# Tuning a minibinder against a polymer-forming cytoskeletal protein

The target, a polymer-forming cytoskeletal protein from Planctomycetota: MGHPNEEFSTTIGPDAVFKGELRFEKGVKLLGRLEGEIASEGNLLIGEGAKLIGNAKVGAIRLDGEVKGNLEAASKVQLSASARLEGDLQTARLEVAEGAVLVGRCTIGVNGKAPVTGGSKPSTSVPHQTPPVSAKTKVEQVQSK

The starting design, a 78-residue minibinder: SPPSDSYRIELTVRIRRIKDKDNNDKIEVTLRLADGKIVTATLTRGKDKPSFRLKDGNVTLYAWYTKKGALVLEAERN

This is the structural model for those sequences.
């Protein structure tokens, strides 16, 4: 039968119930239930009927199922019409289809580079700057509906 | 790492489907920024290019409503 993608090297089947941390180099297809953490440099597909309770940090996410927790995808998060997300997400690009449910904060953009090869220098700085003010925001505030 | 490599905008998003009398596919997008500012935009389906732009510090947020019925949010550095 047809496979929805060919970039996934790991599949968690629909009968699976897993609690723990999953770390993969490539793509992960979740079709069952997982409580815990997913880490991959590749794509994560959370299929319809699947459920993640916990967090994922991956390259890109397609959500067809349900997530309670936080999602981080470096390049893209796609929420299909069946998607249900309760929690926060961070990604460079967010796509939300009609019918998707998203409840939580979205951070759109790019973090600084992860210290993957050079190692992270410990932060030696303490808070020493006046908290940023919103005066540099050029957004018009709209209150009407 | 240089601070110029990071650009992010934090928000909550609400999407409301607007069904008008002419059967136009529109969504109302309400963005609440971290500083409490609220921005509302109406986007029409079928534009596969930015139709809304929001500048916040060193970040420009683009939004549009695709022909396939998806809201897209994407940020760029100013």
């Amino acid at each position: 039968m047809g496979h929805p993608n060919e970039e996934f090297s790991t599949t968690i089947g629909p009968d699976a119930v897993f609690k723990g941390e999953l770390r993969f180099e490539k793509g992960v297809k979740l079709l069952g239930r997982l409580e815990g953490e997913i880490a991959s440099e590749g794509n994560l597909l959370i299929g319809e009927g699947a459920k993640l309770i916990g967090n994922a940090k991956v390259g890109a996410i397609r959500l067809d199922g349900e997530v309670k927790g936080n999602l981080e995808a470096a390049s893209k998060v796609q929420l299909s019409a069946s998607a249900r997300l309760e929690g926060d997400l961070q990604t460079a690009r967010l796509e939300v289809a009609e019918g998707a449910v998203l409840v939580g904060r979205c951070t759109i953009g790019v973090n600084g580079k992860a210290p993957v090869t050079g190692g992270s220098k410990p932060s030696t700085s303490v808070p020493h700057q006046t908290p940023p003010v919103s005066a540099k925001t050029k957004v018009e505030q709209v209150q009407s509906k | 790492s240089p601070p110029s490599d990071s650009y992010r905008i934090e928000l909550t998003v609400r999407i409301r489907r607007i069904k008008d009398k002419d059967n136009n596919d529109k969504i109302e997008v309400t963005l609440r920024l971290a500083d409490g500012k609220i921005v509302t935009a109406t986007l029409t389906r079928g534009k596969d290019k930015p139709s809304f732009r929001l500048k916040d510090g060193n970040v420009t947020l683009y939004a549009w409503y695709t022909k396939k019925g998806a809201l897209v949010l994407e940020a760029e550095r100013n």

The site centered on two stretches of the target, Ala92 to Glu98 and Gly104 to Gly112. The binder's strand 1 paired backbone to backbone with target Cys106 and Ile108, and its strand 6 with Leu94 and Val96. Charged target residues Arg93, Glu98 and Arg105 formed salt bridges with the binder.

Every structure and binding effect here was computed, not measured. At each step a script mutated the best design so far, called the template. Mutated residues always belong to the binder.

## Step 1: S1G and L11F

Ser1, at the N-terminus, had no steady target contact, while Leu11 in strand 1 made a backbone hydrogen bond with target Cys106. The prediction for S1G with L11F was better binding, and the pair entered the template.

Phe11 kept that bond and also packed against target Cys106 and Ile108, while Gly1 stayed clear. The pose shifted, and binder Arg17 traded its salt bridge with target Glu98 for a hydrogen bond to Ala97's backbone. The ring plausibly covered more hydrophobic surface, though neither mutation was tested alone.

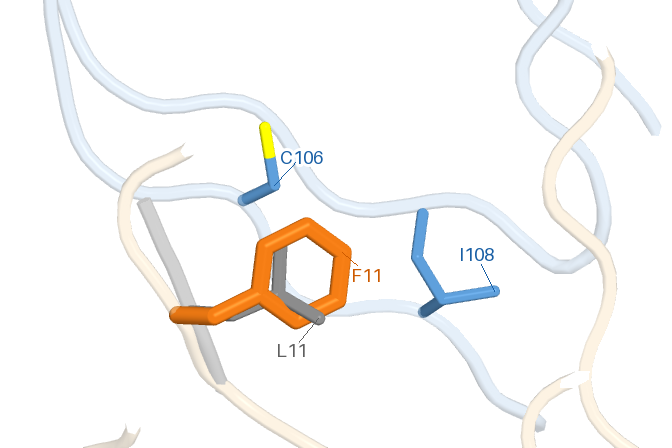
L11F beside target Cys106 and Ile108, with the old side chain in gray, the new one in orange and target residues in blue. Only one of the repeated predictions is pictured each time, with dashes for its possible hydrogen bonds; the text follows the consensus of the predictions, so the two can differ.

## Step 2: L61I

Leu61, in strand 5, packed against target Ile108. In the L61I variant, predicted recognition of the target was far poorer, and the template stayed.

The complex could not be modeled with confidence. Isoleucine branches closer to the backbone than leucine, which may have disrupted packing at the interface or within the binder.

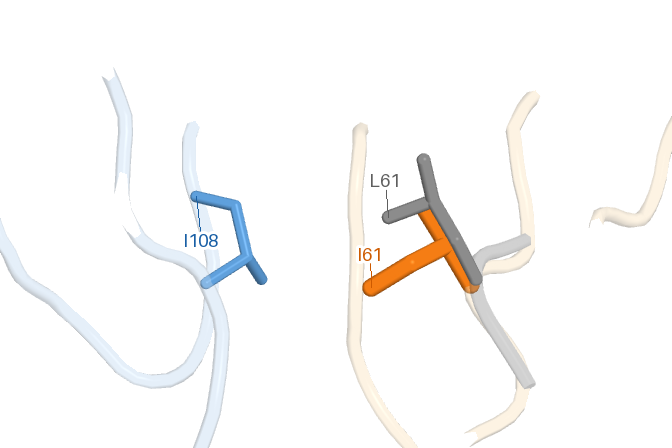
L61I near target Ile108, with the variant laid onto the template's pose.

## Step 3: I15F and Y65F

Ile15 in strand 1 rested on target Val96, and Tyr65 in strand 5 grazed target Glu98. Computed binding for I15F with Y65F showed a loss relative to the template, so both were dropped.

Phe15 still packed on Val96, but Phe65 had no steady contact. The pose shifted, returning binder Arg17 from Ala97 to Glu98. Either the added bulk or the missing hydroxyl could have been responsible.

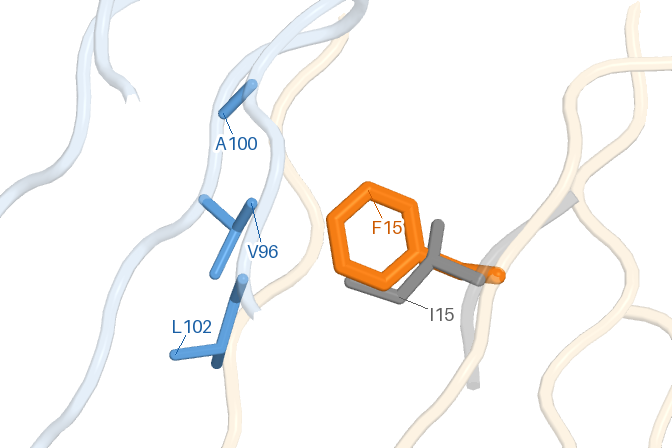
I15F with target Val96, Ala100 and Leu102.

## Step 4: T40A and P50V

Neither Thr40 in strand 3 nor Pro50 in a loop touched the target consistently. Together, T40A and P50V were predicted to be strongly destabilizing for binding and were discarded.

The replacements made no steady contact either, yet the pose moved. Binder Ser6 and Arg8 lost hydrogen bonds to target Gly112 and Asn111, and binder Ile9 stopped packing on Ile108, although Arg17 regained its salt bridge. The effect was probably indirect, perhaps through the binder's own shape.

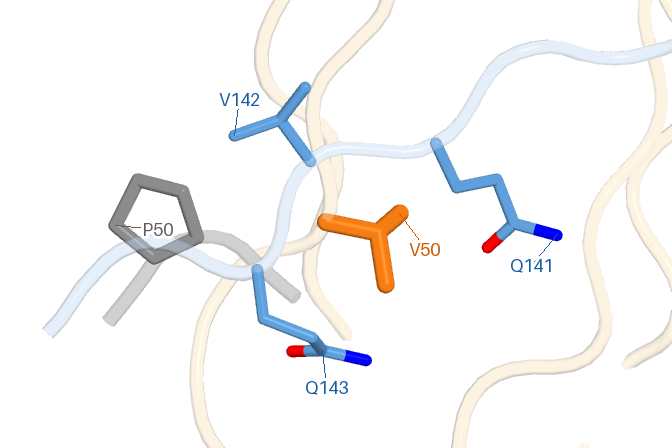
P50V with target Gln141, Val142 and Gln143.

## Step 5: R8S

Arg8 in strand 1 lay against target Thr107 and Gly109 and hydrogen-bonded to Asn111. Against the template, R8S was predicted to bind more strongly, and it was carried forward.

Ser8 only brushed target Thr107, Ile108 and Gly109, and binder Arg17 lost its bond to Ala97 as the pose shifted. These contacts do not explain the gain. Possibly a small side chain let the strands settle together more easily.

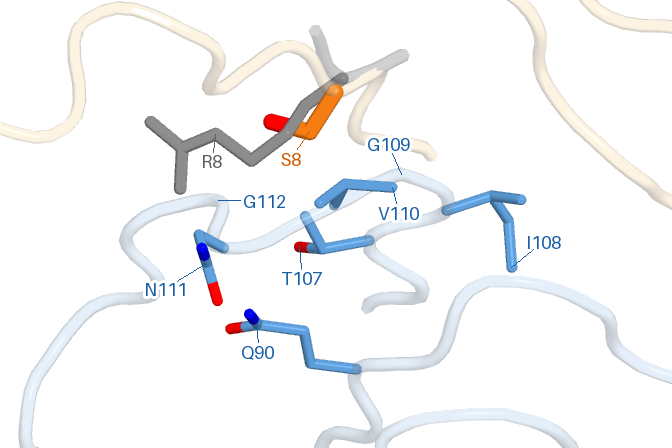
R8S beside target Gln90 and the stretch from Thr107 to Gly112.

## Step 6: L61Y

Leu61 still sat against target Ile108 when it was changed to tyrosine. The predicted call for L61Y was far worse, and leucine remained.

No reliable pose emerged. Since both a larger ring and the equally sized isoleucine fared badly, this position seemed sensitive to shape as well as volume.

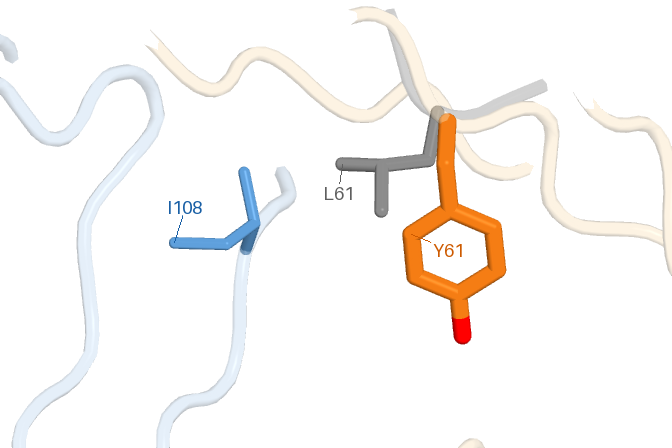
L61Y near target Ile108, with the variant laid onto the template's pose.

## Step 7: S6Q and L61V

Ser6, in the N-terminal loop, touched target Asn111 and hydrogen-bonded to its backbone, while Leu61 contacted Ile108. With S6Q and L61V, modeled recognition was much poorer than in the template, and neither was kept.

In the shifted pose, neither Gln6 nor Val61 held a target contact. The shorter valine was a natural suspect given the earlier results at 61, but the lost serine bond could also have mattered.

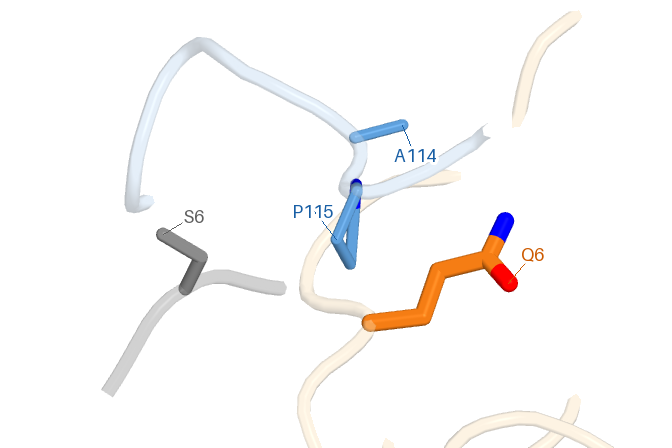
S6Q with target Ala114 and Pro115.

## Step 8: E74R

Glu74 in strand 6 packed against target Arg93 and formed a salt bridge with it. E74R produced a loss in computed binding, so glutamate stayed.

The pose shifted, and Arg74 placed its positive charge near Arg93. Replacing attraction with repulsion was the likely cause.

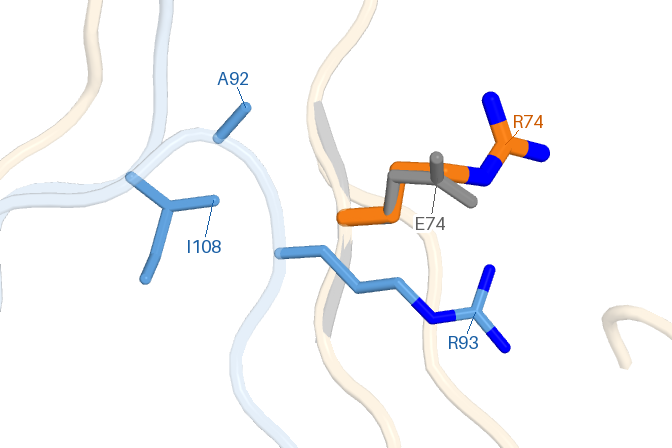
E74R with target Ala92, Arg93 and Ile108.

## Step 9: Y7D and E10S

Tyr7, just before strand 1, packed on target Gly109 and Val110 and shared a backbone hydrogen bond with Val110. Glu10 lay against target Arg105 in a salt bridge. Y7D with E10S was predicted to stabilize binding, and both joined the template.

Asp7 kept only the backbone bond, while Ser10 touched and hydrogen-bonded to target Thr107. In the new pose, binder Val59 and Ala75 packed on target Val110, binder Ser8 met Pro115, and binder Leu61 left Ile108. Removing the tyrosine ring may have freed Val110 to nestle against the binder, but the mutations were not separated.

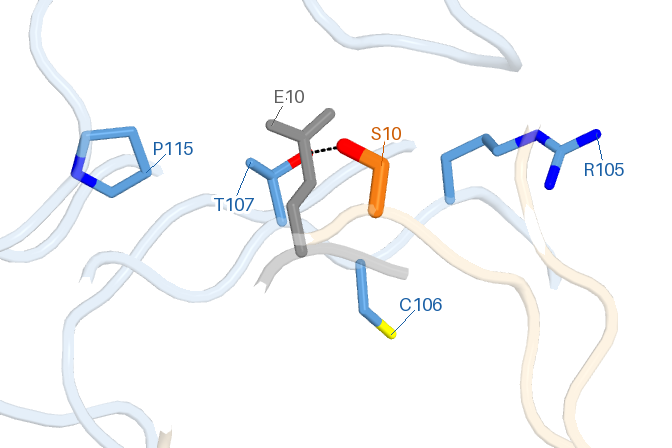
E10S with target Arg105, Cys106, Thr107 and Pro115.

## Step 10: S10E and I15Q

Ser10 was bonded to target Thr107, and Ile15 packed on target Val96. S10E with I15Q was about equivalent to the template in predicted strength and was not adopted.

Glu10 restored the salt bridge with Arg105, and Gln15 hydrogen-bonded to the backbone of target Val96 and Ala97. Each position apparently exchanged one interaction for a comparable one.

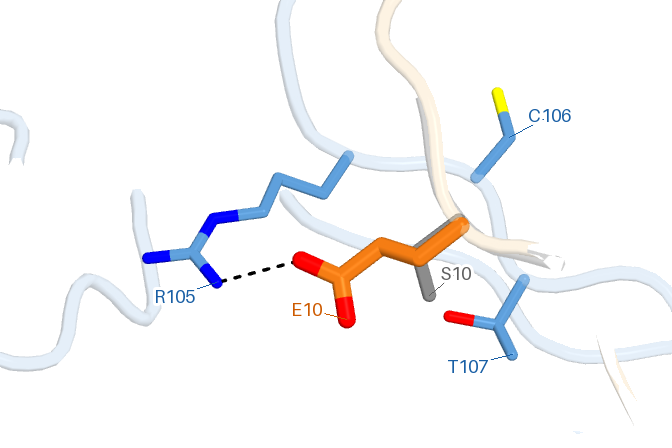
S10E with target Arg105, Cys106 and Thr107.

## Step 11: S4P and I15Q

Ser4, in the N-terminal loop, had no steady contact, and Ile15 rested on target Val96. The prediction for S4P with I15Q was essentially no difference, leaving the template unchanged.

Pro4 stayed off the target, while Gln15 again reached the backbone of Val96 and Ala97. Those polar bonds may have just offset the lost hydrophobic packing.

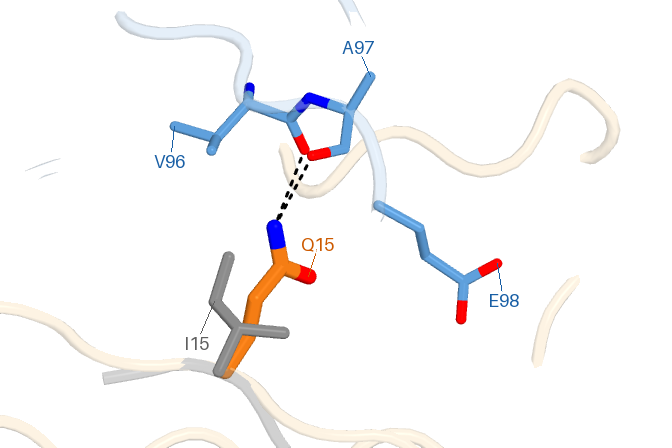
I15Q with target Val96, Ala97 and Glu98.

## Step 12: S10E and A70R

Ser10 contacted target Thr107, and Ala70 in strand 6 lightly touched target Val96 and Ala97. In the S10E and A70R variant, predicted recognition roughly equaled the template's, and the pair was set aside.

The pose shifted, with Glu10 bridging to target Arg105, and Arg70 bridging to Glu95 and packing on Ala97. Salt bridges often add little, because charged groups must shed water to form them, and that may have applied here.

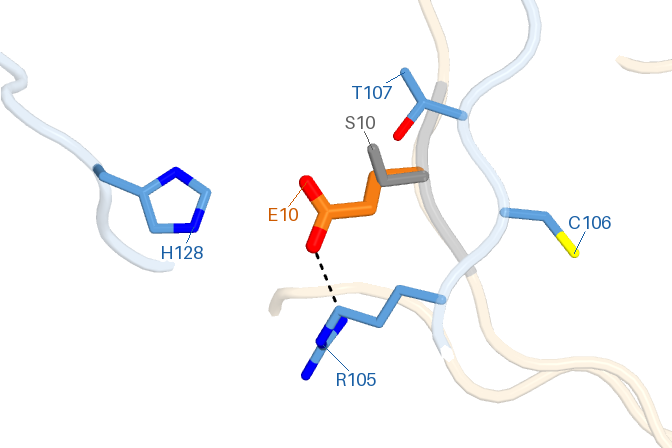
S10E with target Arg105, Cys106, Thr107 and His128.

## Step 13: I15Q

Ile15, the neighbor of target Val96, was next mutated alone. Computed binding for I15Q was roughly at parity with the template, which kept isoleucine.

Gln15 hydrogen-bonded to Val96's backbone, and binder Thr12 slipped off target Arg105 as the pose shifted. The position appeared to accept either aliphatic packing or a polar contact.

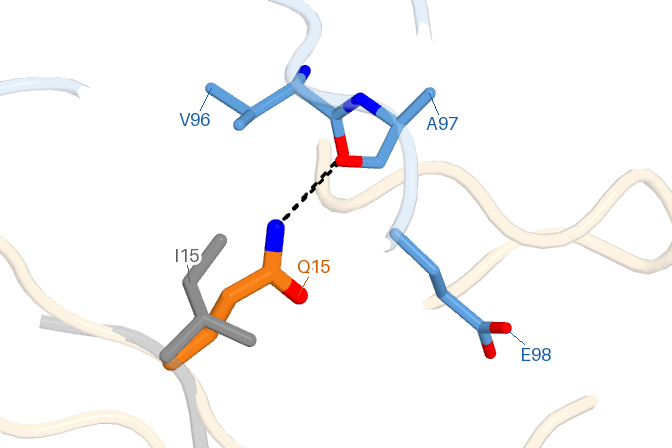
I15Q alone, with target Val96, Ala97 and Glu98.

## Step 14: S8L and F11L

Ser8 touched target Pro115, and Phe11 packed on target Cys106 and Ile108. S8L with F11L was predicted to destabilize binding severely, and both were rejected.

Leu8 lay on target Thr107, while Leu11 kept only its backbone bond with Cys106. Binder Ile9 gained contact with Ile108, but binder Arg77 lost a backbone hydrogen bond to target Asn111. The result fit a preference for a small residue at 8 and a ring at 11, without showing which mattered more.

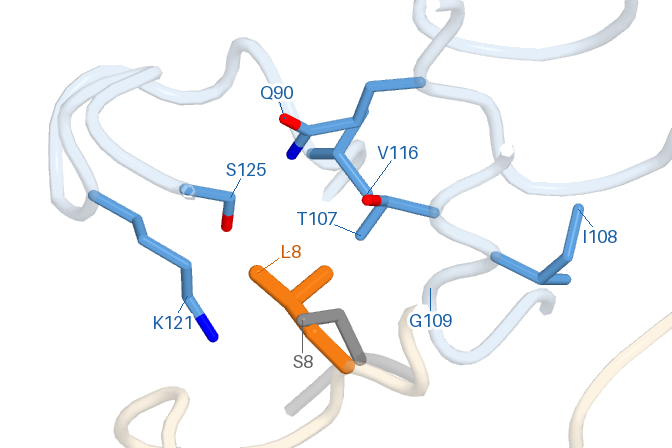
S8L with nearby target residues including Thr107, Ile108 and Gly109.

## Step 15: A70R

Ala70 made only glancing contact with target Val96 and Ala97. On its own, A70R was about equivalent to the template in expected affinity and was not retained.

Arg70 again bridged to target Glu95 and packed on Ala97. The cost of ordering a long, hydrated side chain may have canceled the benefit.

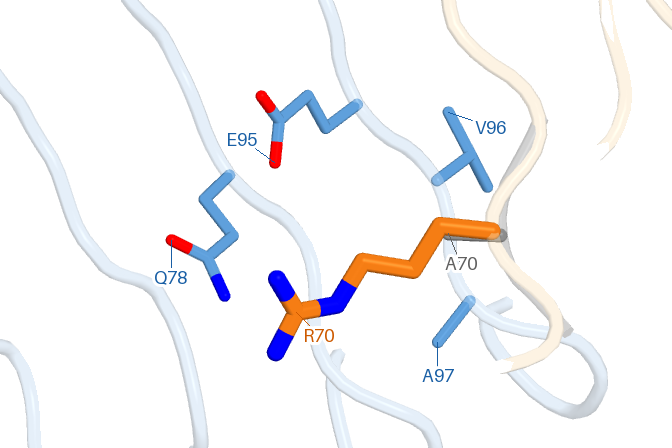
A70R with target Gln78, Glu95, Val96 and Ala97.

## Step 16: S4P

Ser4 had no lasting contact with the target. For S4P alone, the predicted call was no real difference, so serine stayed.

Pro4 skimmed target Gly119, and binder Thr12 lost contact with target Arg105. This loop position was probably too peripheral to matter much.

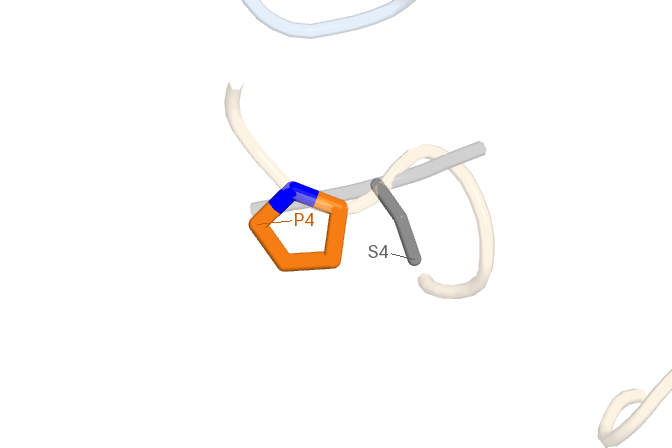
S4P, with no target residue close enough to be drawn.

## The final design

The best design came from step 9 and carried S1G, Y7D, R8S, E10S and L11F. It was predicted to bind far better than the starting design, with a confidently modeled interface.

Its sequence: GPPSDSDSISFTVRIRRIKDKDNNDKIEVTLRLADGKIVTATLTRGKDKPSFRLKDGNVTLYAWYTKKGALVLEAERN

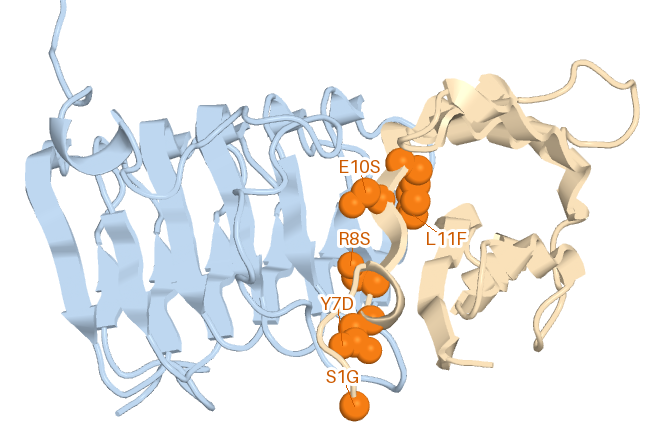
The final complex, with the target in pale blue, the binder in pale orange and side chains that differ from the start as orange spheres.

## What this target wants

The predictions favored backbone pairing along both target stretches. Binder positions 7, 9 and 11 bonded to target Val110, Ile108 and Cys106, while 69, 71 and 73 bonded to Glu98, Val96 and Leu94. Binder Ala75 and Arg77 extended the network to target Asn111.

For side chains, the favored designs had an aromatic ring at binder position 11 over target Cys106 and Ile108, a small serine at 8, and an acid at 74 facing target Arg93. Aspartate at 7 accompanied packing of binder Val59 and Ala75 on target Val110, though its own contribution was never isolated. Position 10 tolerated serine or glutamate, 15 isoleucine or glutamine, and 70 alanine or arginine.

The predictions argued against a positive charge at 74 and against replacing Leu61, which may support the binder's fold even though it ended up off the target. They also disfavored the pairs I15F with Y65F, S8L with F11L, and T40A with P50V, the last a warning that residues without target contacts can still matter.